# A nanobody against a Chloroflexota PAS fold-4 protein

An arginine sits in a short loop of the target, between a helix that carries more arginines and a neighbouring strand. Its side chain has a positively charged tip on a long, partly nonpolar stem. The protein it belongs to is a PAS fold-4 domain-containing protein from a Chloroflexota bacterium, and the binder was a 124-residue nanobody. Every structure and binding outcome here was predicted by computer, and none was measured.

Target sequence: METTQATSRRTGPETRPAALATGPGHVVVHGNPAFRAMFGDGAVGLPARESMLGLPPAAFDLLDAVLRRGRPLAGWIRVDDREWRLTATPRREFGTNEVYGVAFHLRARDDLPIASSS

Starting nanobody: QVQLVESGGGLVQAGGSLRLSCAASRRDYSIFAMAWFRQAPGKEREFVAKITSSDDRTTYGDSVKGRFTISRDKGKNTVYLQMDSLKPEDTAVYYCAADLYEALDDDYNWFDYWGQGTQVTVSS

Computed backbone of the complex, before any changes:
């Protein structure tokens, strides 16, 4: 067992679910506490499509597009009756600069969307 | 996946007007940008107009600026192209295209989704 706490964790929004994924199947290899609260601890280690239940296909298509384009992308997705901004960035190998995965986070829209079909 | 359906093409006399529409078949996808392209026989596909959904910013090709207007329905994934002062050289198949995603590090759009096209013919 290793206890690594050499760095402070006082920066960044702790309410924003964030995760790291690897490969074309987007296997989740890390999720912050907000991610684990939203999707469960068991989501880590699984392909995102199998672990992040409740997300629309558009979310995973965005992750695919990040791998395909090799560029950071964002898009709006609807989860339940809320809109979320999904932001995703390619993860690159240091030496080769090849894209091997995606880092992403979700941010709920602060205001409700104007258009509603409820 | 996302399908784009164009409508409104047809035959019109020079100096006339025509309005094209394009709708996404799956409304549960957010679309960042929609655009019109055209292709005349024997020519390369030409950019016509683009609109971004976040701020309704529009961009036009030089050959249509001042004559064509792109717009969209707020709250829908539908875009329109109003074509005024039509000329025979506007004769082409007009394609609707969509980019679902905002690129955060550049301003290029990657149009991954394309309609089947609608014919516009302008007679003299």
């Amino acid at each position: 067992m290793e206890t690594t706490q050499a760095t402070s964790r006082r920066t960044g929004p702790e309410t924003r679910p964030a995760a790291l994924a690897t490969g074309p199947g987007h296997v989740v290899v890390h999720g912050n506490p907000a991610f684990r609260a939203m999707f469960g601890d068991g989501a880590v280690g699984l392909p995102a499509r199998e672990s992040m239940l409740g997300l629309p296909p558009a979310a995973f298509d965005l992750l695919d597009a990040v791998l395909r384009r090799g560029r950071p992308l964002a898009g709006w997705i609807r989860v339940d009756d809320r809109e979320w901004r999904l932001t995703a960035t390619p993860r690159r190998e240091f030496g080769t600069n090849e894209v091997y995965g995606v880092a992403f986070h979700l941010r709920a829209r602060d205001d409700l969307p104007i258009a509603s079909s409820s | 996946q996302v399908q784009l359906v164009e409508s409104g093409g047809g035959l019109v006399q020079a100096g006339g007007s025509l309005r094209l529409s394009c709708a996404a078949s799956r409304r549960d996808y957010s679309i960042f940008a929609m655009a019109w392209f055209r292709q005349a026989p024997g020519k390369e596909r030409e950019f016509v107009a683009k609109i971004t959904s976040s701020d309704d910013r529009t961009t036009y090709g030089d050959s249509v600026k001042g004559r064509f207007t792109i717009s969209r329905d707020k709250g829908k994934n539908t875009v329109y192209l109003q074509m005024d002062s039509l000329k025979p050289e506007d004769t082409a198949v007009y394609y609707c295209a969509a980019d679902l995603y905002e690129a955060l590090d550049d301003d290029y759009n990657w149009f991954d989704y394309w309609g089947q096209g609608t014919q516009v013919t302008v007679s003299s």

Residues are numbered sequentially along each chain, without an antibody numbering scheme. Mutations always refer to the binder. Each step was compared with the baseline, the best design up to that point.

## The middle of CDR3

Step 1 made Y101L/D105T in CDR3, trading an aromatic ring for a branched chain and removing a negative charge. The starting design had no reliable placement on the target, so neither old residue had known contacts. The predicted effect was negative. The variant's placement was also uncertain, leaving no contacts to explain the result.

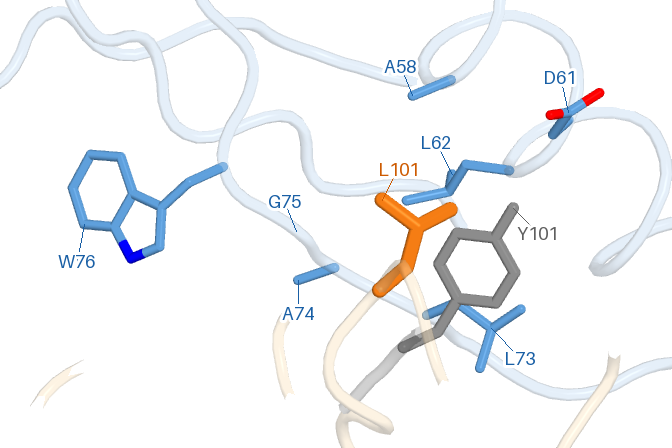
Y101L is shown near target D61, L62 and L73, with the old side chain in gray, the new one in orange and the target's residues in blue. Here and below, any dashes link polar atoms that lie close in one sampled model; the text goes by what most predictions agree on, which may be fewer bonds.

Step 2 tried Y101M/L104A, a flexible side chain and a shortened one, again at positions without established partners. It ranked lower than the start and found no dependable pose.

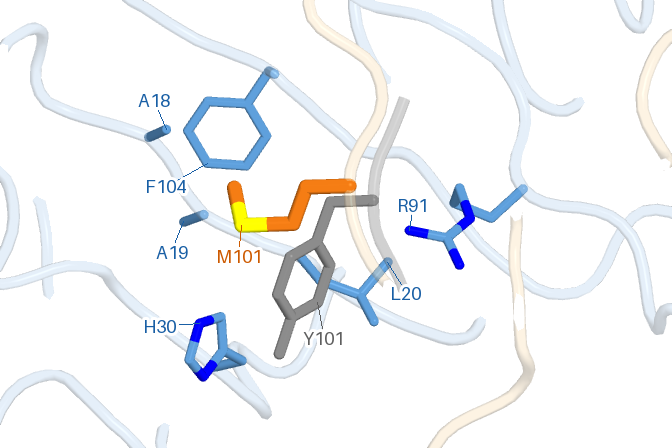
Y101M is shown near target L20, H30, R91 and F104, with the old binder laid onto the new pose.

Step 3 combined Y29Q in CDR1 with D99G/D106N, removing a ring and two acids whose contacts were unknown. This was predicted to be harmful, and the binding mode stayed unresolved.

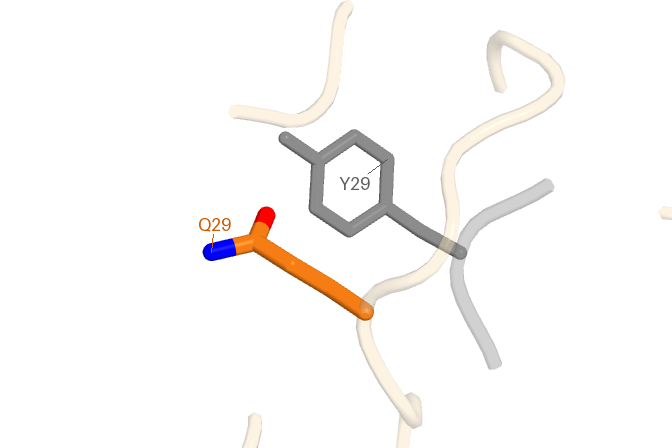
Y29Q is shown with the old binder laid onto the new pose and no target residue close enough to draw.

Step 4, E102M/A103V/L104V, made a stretch with no assigned contacts uniformly nonpolar. The result was a predicted loss, with no trustworthy structure to interpret. The starting design remained the baseline.

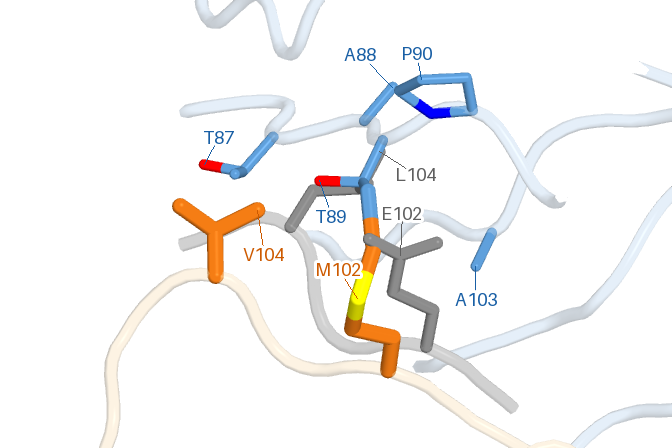
L104V and E102M are shown near target T87, T89 and P90, with the old binder laid onto the new pose.

Step 5, Y101F/D112E, removed a hydroxyl and lengthened an acid by one carbon, at positions that likewise had no defined partners. It ranked higher and became the baseline. A credible complex now appeared, with F101 resting against target D61, L62, A65 and L73, and E112 forming a salt bridge to target R68. Phenylalanine probably suited this largely nonpolar patch between helix and strand, while glutamate may have supplied extra reach. Their contributions could not be separated.

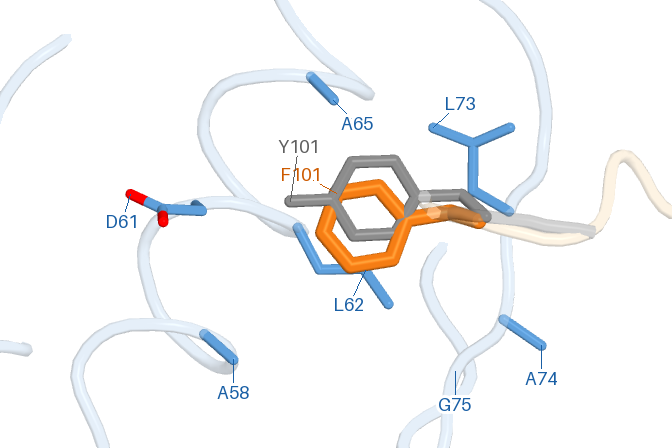
Y101F is shown among target D61, L62, A65 and L73.

## The target's helix and adjoining strand

Step 6 made D28T/A103G/E112D. In the baseline, D28 of CDR1 grazed target P57 and A58, A103 brushed R69, P72 and L73, and E112 paired with R68. The predicted effect was strongly negative, so the baseline stood. The variant had no reliable pose. The shorter acid may have fallen short of the arginine, or glycine may have loosened CDR3.

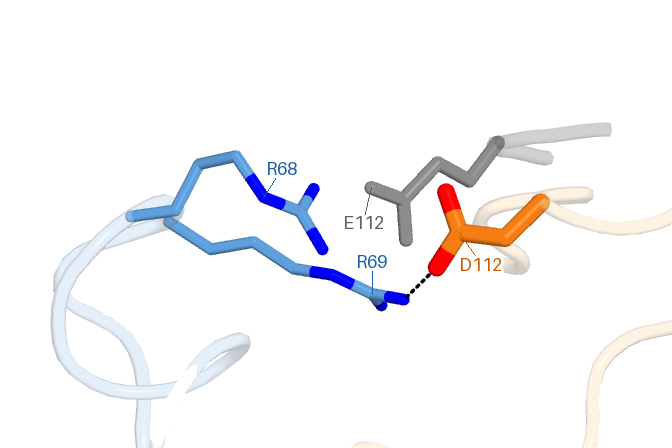
E112D is shown beside target R68 and R69.

Step 7 tried D99R/L104I/Y108M. D99 had formed a salt bridge with target R69, and Y108 had only skimmed R71. L104 had lain against target P72, L73 and A74, with a hydrogen bond between its backbone and that of P72. The variant ranked far lower and was dropped. Its placement became uncertain, plausibly because R99 faced a like charge, although isoleucine's branching near the backbone could also have disturbed the fit.

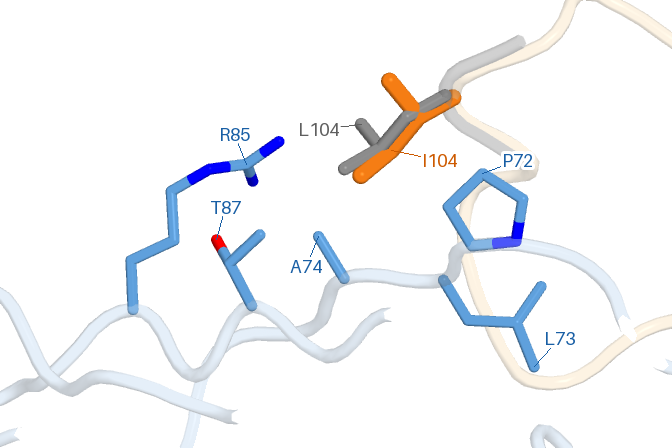
L104I is shown near target P72, L73 and A74.

Step 8, D99N/F101S/E112R, altered the acids paired with target R69 and R68, along with the ring on the nonpolar patch. A large predicted loss followed, and none was kept. No convincing complex remained. Neutralizing one acid, reversing the other's charge and shrinking the ring to a small polar group could each have contributed.

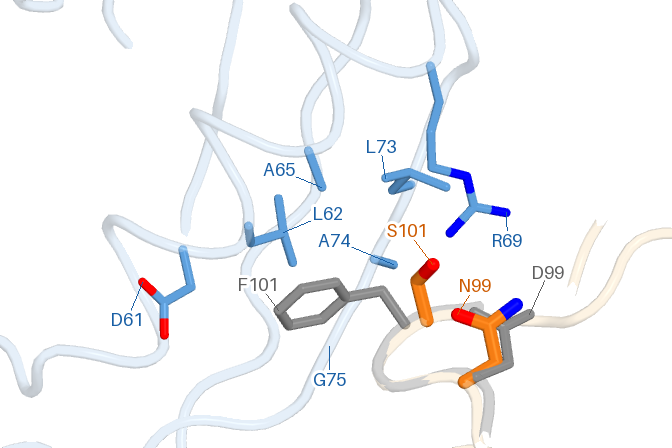
F101S and D99N are shown near target L62, A65, R69 and L73, with the variant laid onto the earlier design's pose.

Step 9 made D99E/F101Y/L104A, changing the partner of target R69, the ring against L62 and A65, and the leucine along P72 to A74. Together these were predicted to be very harmful, and the baseline held. The pose was lost although the charge and the ring were retained. This suggested that exact size and polarity mattered, without showing at which position.

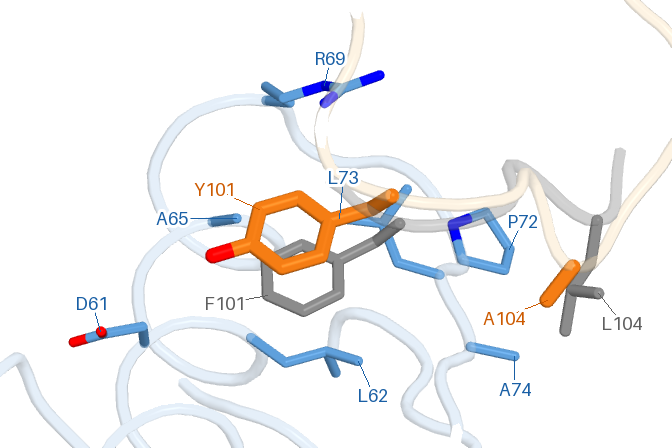
F101Y and L104A are shown near target L62, A65, P72, L73 and A74.

## Around the target's R71 loop

Step 10 made the single mutation W110D, replacing a CDR3 tryptophan that had leaned on target R69. It brought a large predicted gain and became the baseline. D110 formed a salt bridge with target R71, packed against it, and made hydrogen bonds involving backbone atoms with R69 and R71. Binder D107 also gained a backbone hydrogen bond to R71, and E112 settled against R69, while binder R26 lost its salt bridge to target D61.

Here the gain belonged to one mutation. A small acid probably complemented the arginine-rich corner better than a bulky ring, and may have let its neighbours approach more closely.

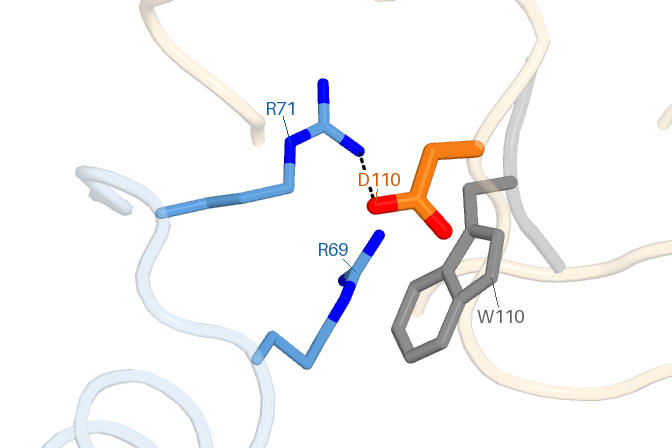
W110D is shown beside target R69 and R71.

Step 11 tried L104S/Y113R. L104 still lay along target P72 to A74, and Y113 made glancing contact with R68. The variant ranked far below the baseline and was discarded. It could no longer be placed reliably. Serine probably gave up useful nonpolar packing, and the added arginine may have been repelled by target R68.

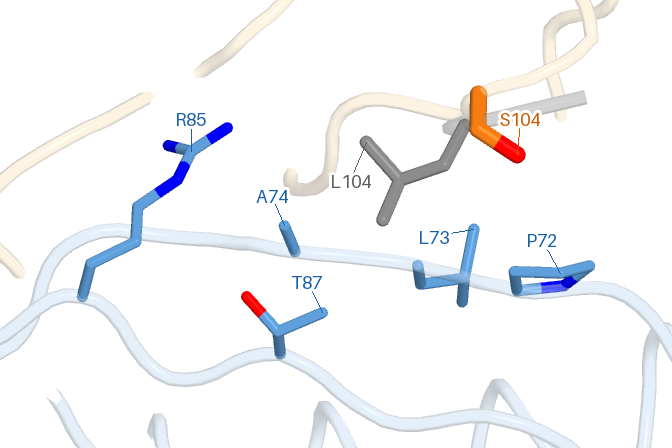
L104S is shown near target P72, L73 and A74.

Step 12 combined D56G in CDR2 with L100V/A103P. Neither D56 nor L100 had a persistent target contact, while A103 lightly touched R71, P72 and L73. The predicted effect was strongly negative, and the set was rejected. P103 only brushed target P72 and L73. Binder Y108 gained packing on R71, but D107 and D110 lost their backbone hydrogen bonds to it, and D110 lost its packing there. Weakening that network may have accounted for the loss.

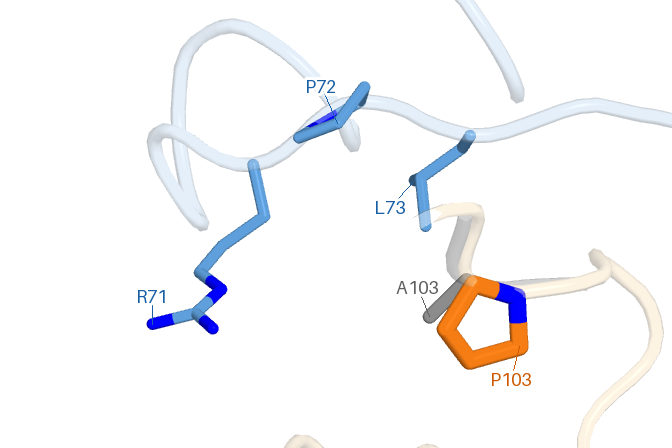
A103P is shown near target R71, P72 and L73.

Step 13 made D28T/L100V/A103P from the same baseline, in which D28, like L100, had no lasting contact and A103 grazed the loop and strand. This combination was predicted to be helpful and became the baseline. P103 now packed against target R71 and L73, while T28 and V100 made no steady contacts.

Proline restricts the backbone and offers a nonpolar ring, which may have helped here. Yet L100V/A103P had also been part of the large loss in step 12. The variants differed only at positions 28 and 56, neither in regular contact with the target, so the contacts did not reveal why they diverged.

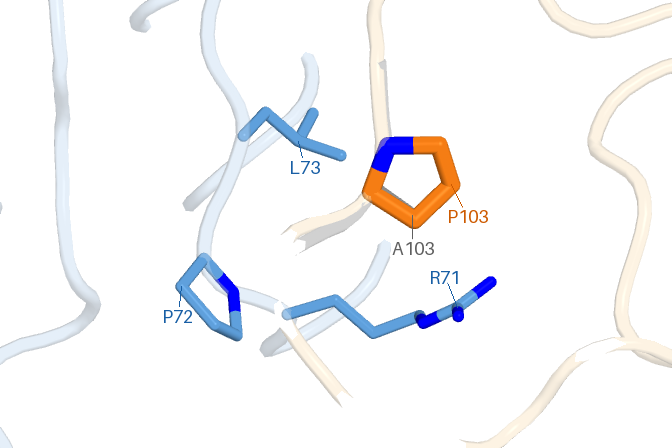
A103P is shown beside target R71, P72 and L73.

## CDR2 and the helix-facing side of CDR3

Step 14, T52I/S53W, put larger nonpolar side chains at CDR2 positions with no consistent target contact. It was predicted to be harmless but no improvement, so the baseline stayed. The new residues did not engage the target either, which probably explained the indifference.

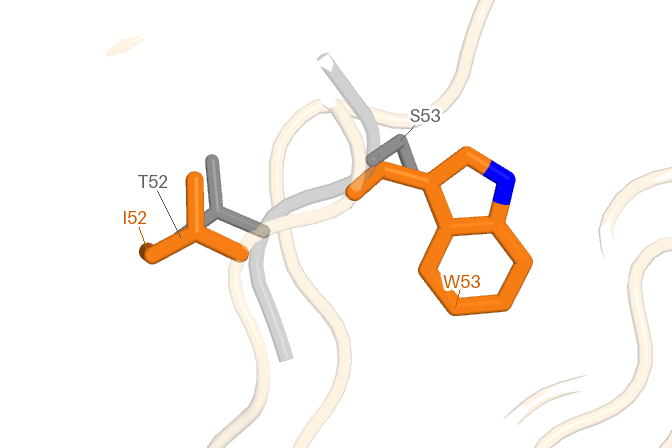
T52I and S53W are shown with no target residue close enough to draw.

Step 15 made D56G/Y108N, at positions that both lacked stable contacts. It ranked about level with the baseline and was not carried forward. Neither replacement found a partner, although F101 lost its packing on target A65. D56G was tolerated in this setting, so it could not simply be blamed for step 12.

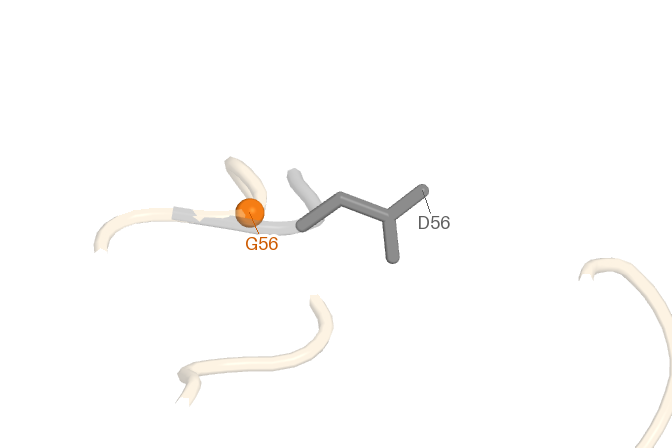
D56G is shown with no target residue close enough to draw.

Step 16 tried F101Y/E112R. F101 had rested on target D61, L62, A65 and L73, while E112 bridged to both R68 and R69 and packed against the latter. The predicted loss was large, and the baseline was retained. The variant had no dependable pose. R112 probably met repulsion where glutamate had been attracted, and tyrosine's hydroxyl may have fitted the nonpolar patch poorly.

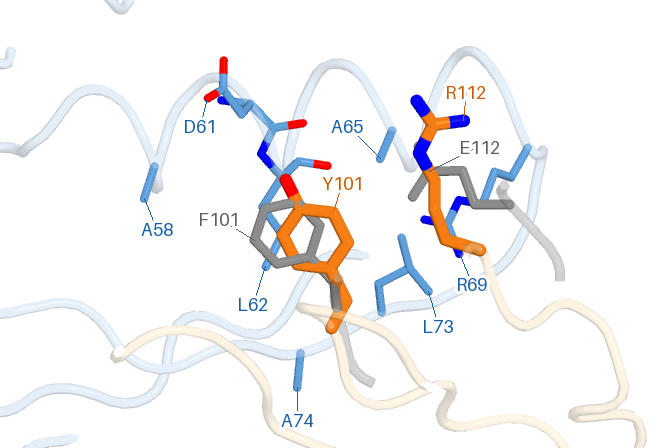
F101Y and E112R are shown near target D61, L62, A65, R69 and L73.

## What the target wants

The best design came from step 13 and carried D28T/L100V/Y101F/A103P/W110D/D112E. It ranked far higher than the start, and its interface was predicted with confidence.

Final nanobody: QVQLVESGGGLVQAGGSLRLSCAASRRTYSIFAMAWFRQAPGKEREFVAKITSSDDRTTYGDSVKGRFTISRDKGKNTVYLQMDSLKPEDTAVYYCAADVFEPLDDDYNDFEYWGQGTQVTVSS

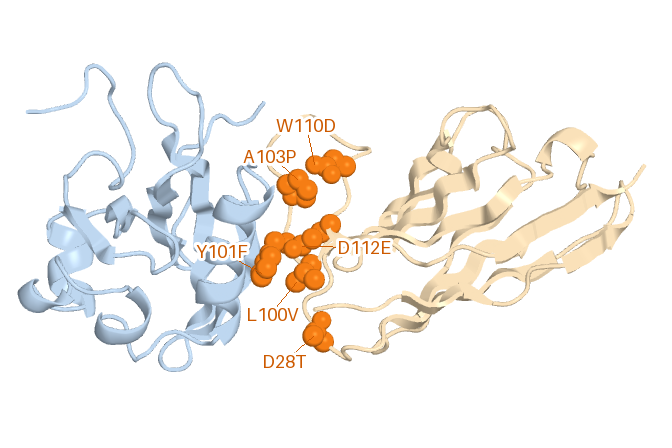
The whole final complex is shown with the target in pale blue, the binder in pale orange and the side chains that differ from the start as orange spheres.

The predictions favored an interface carried by CDR3, with acids facing the target's arginines. Binder D99 paired with R69, E112 with R68 and R69, D105 and D110 with R71, and E102 with R85. The clearest evidence was for aspartate in place of tryptophan at 110, since that mutation was tested alone.

They also favored a nonpolar centre, with phenylalanine at 101 between helix and strand, leucine at 104 along target P72 to A74 and, depending on context, proline at 103. Backbone hydrogen bonds from binder E102 to target A74, L104 to P72 and D107 to R71 accompanied this packing.

The changes to avoid, as far as combined mutations could show, were positive charges at 99, 112 or 113, altered acid length at 99 or 112, polar groups at 101, and smaller or differently branched side chains at 104. Extra bulk in CDR2 brought no predicted benefit.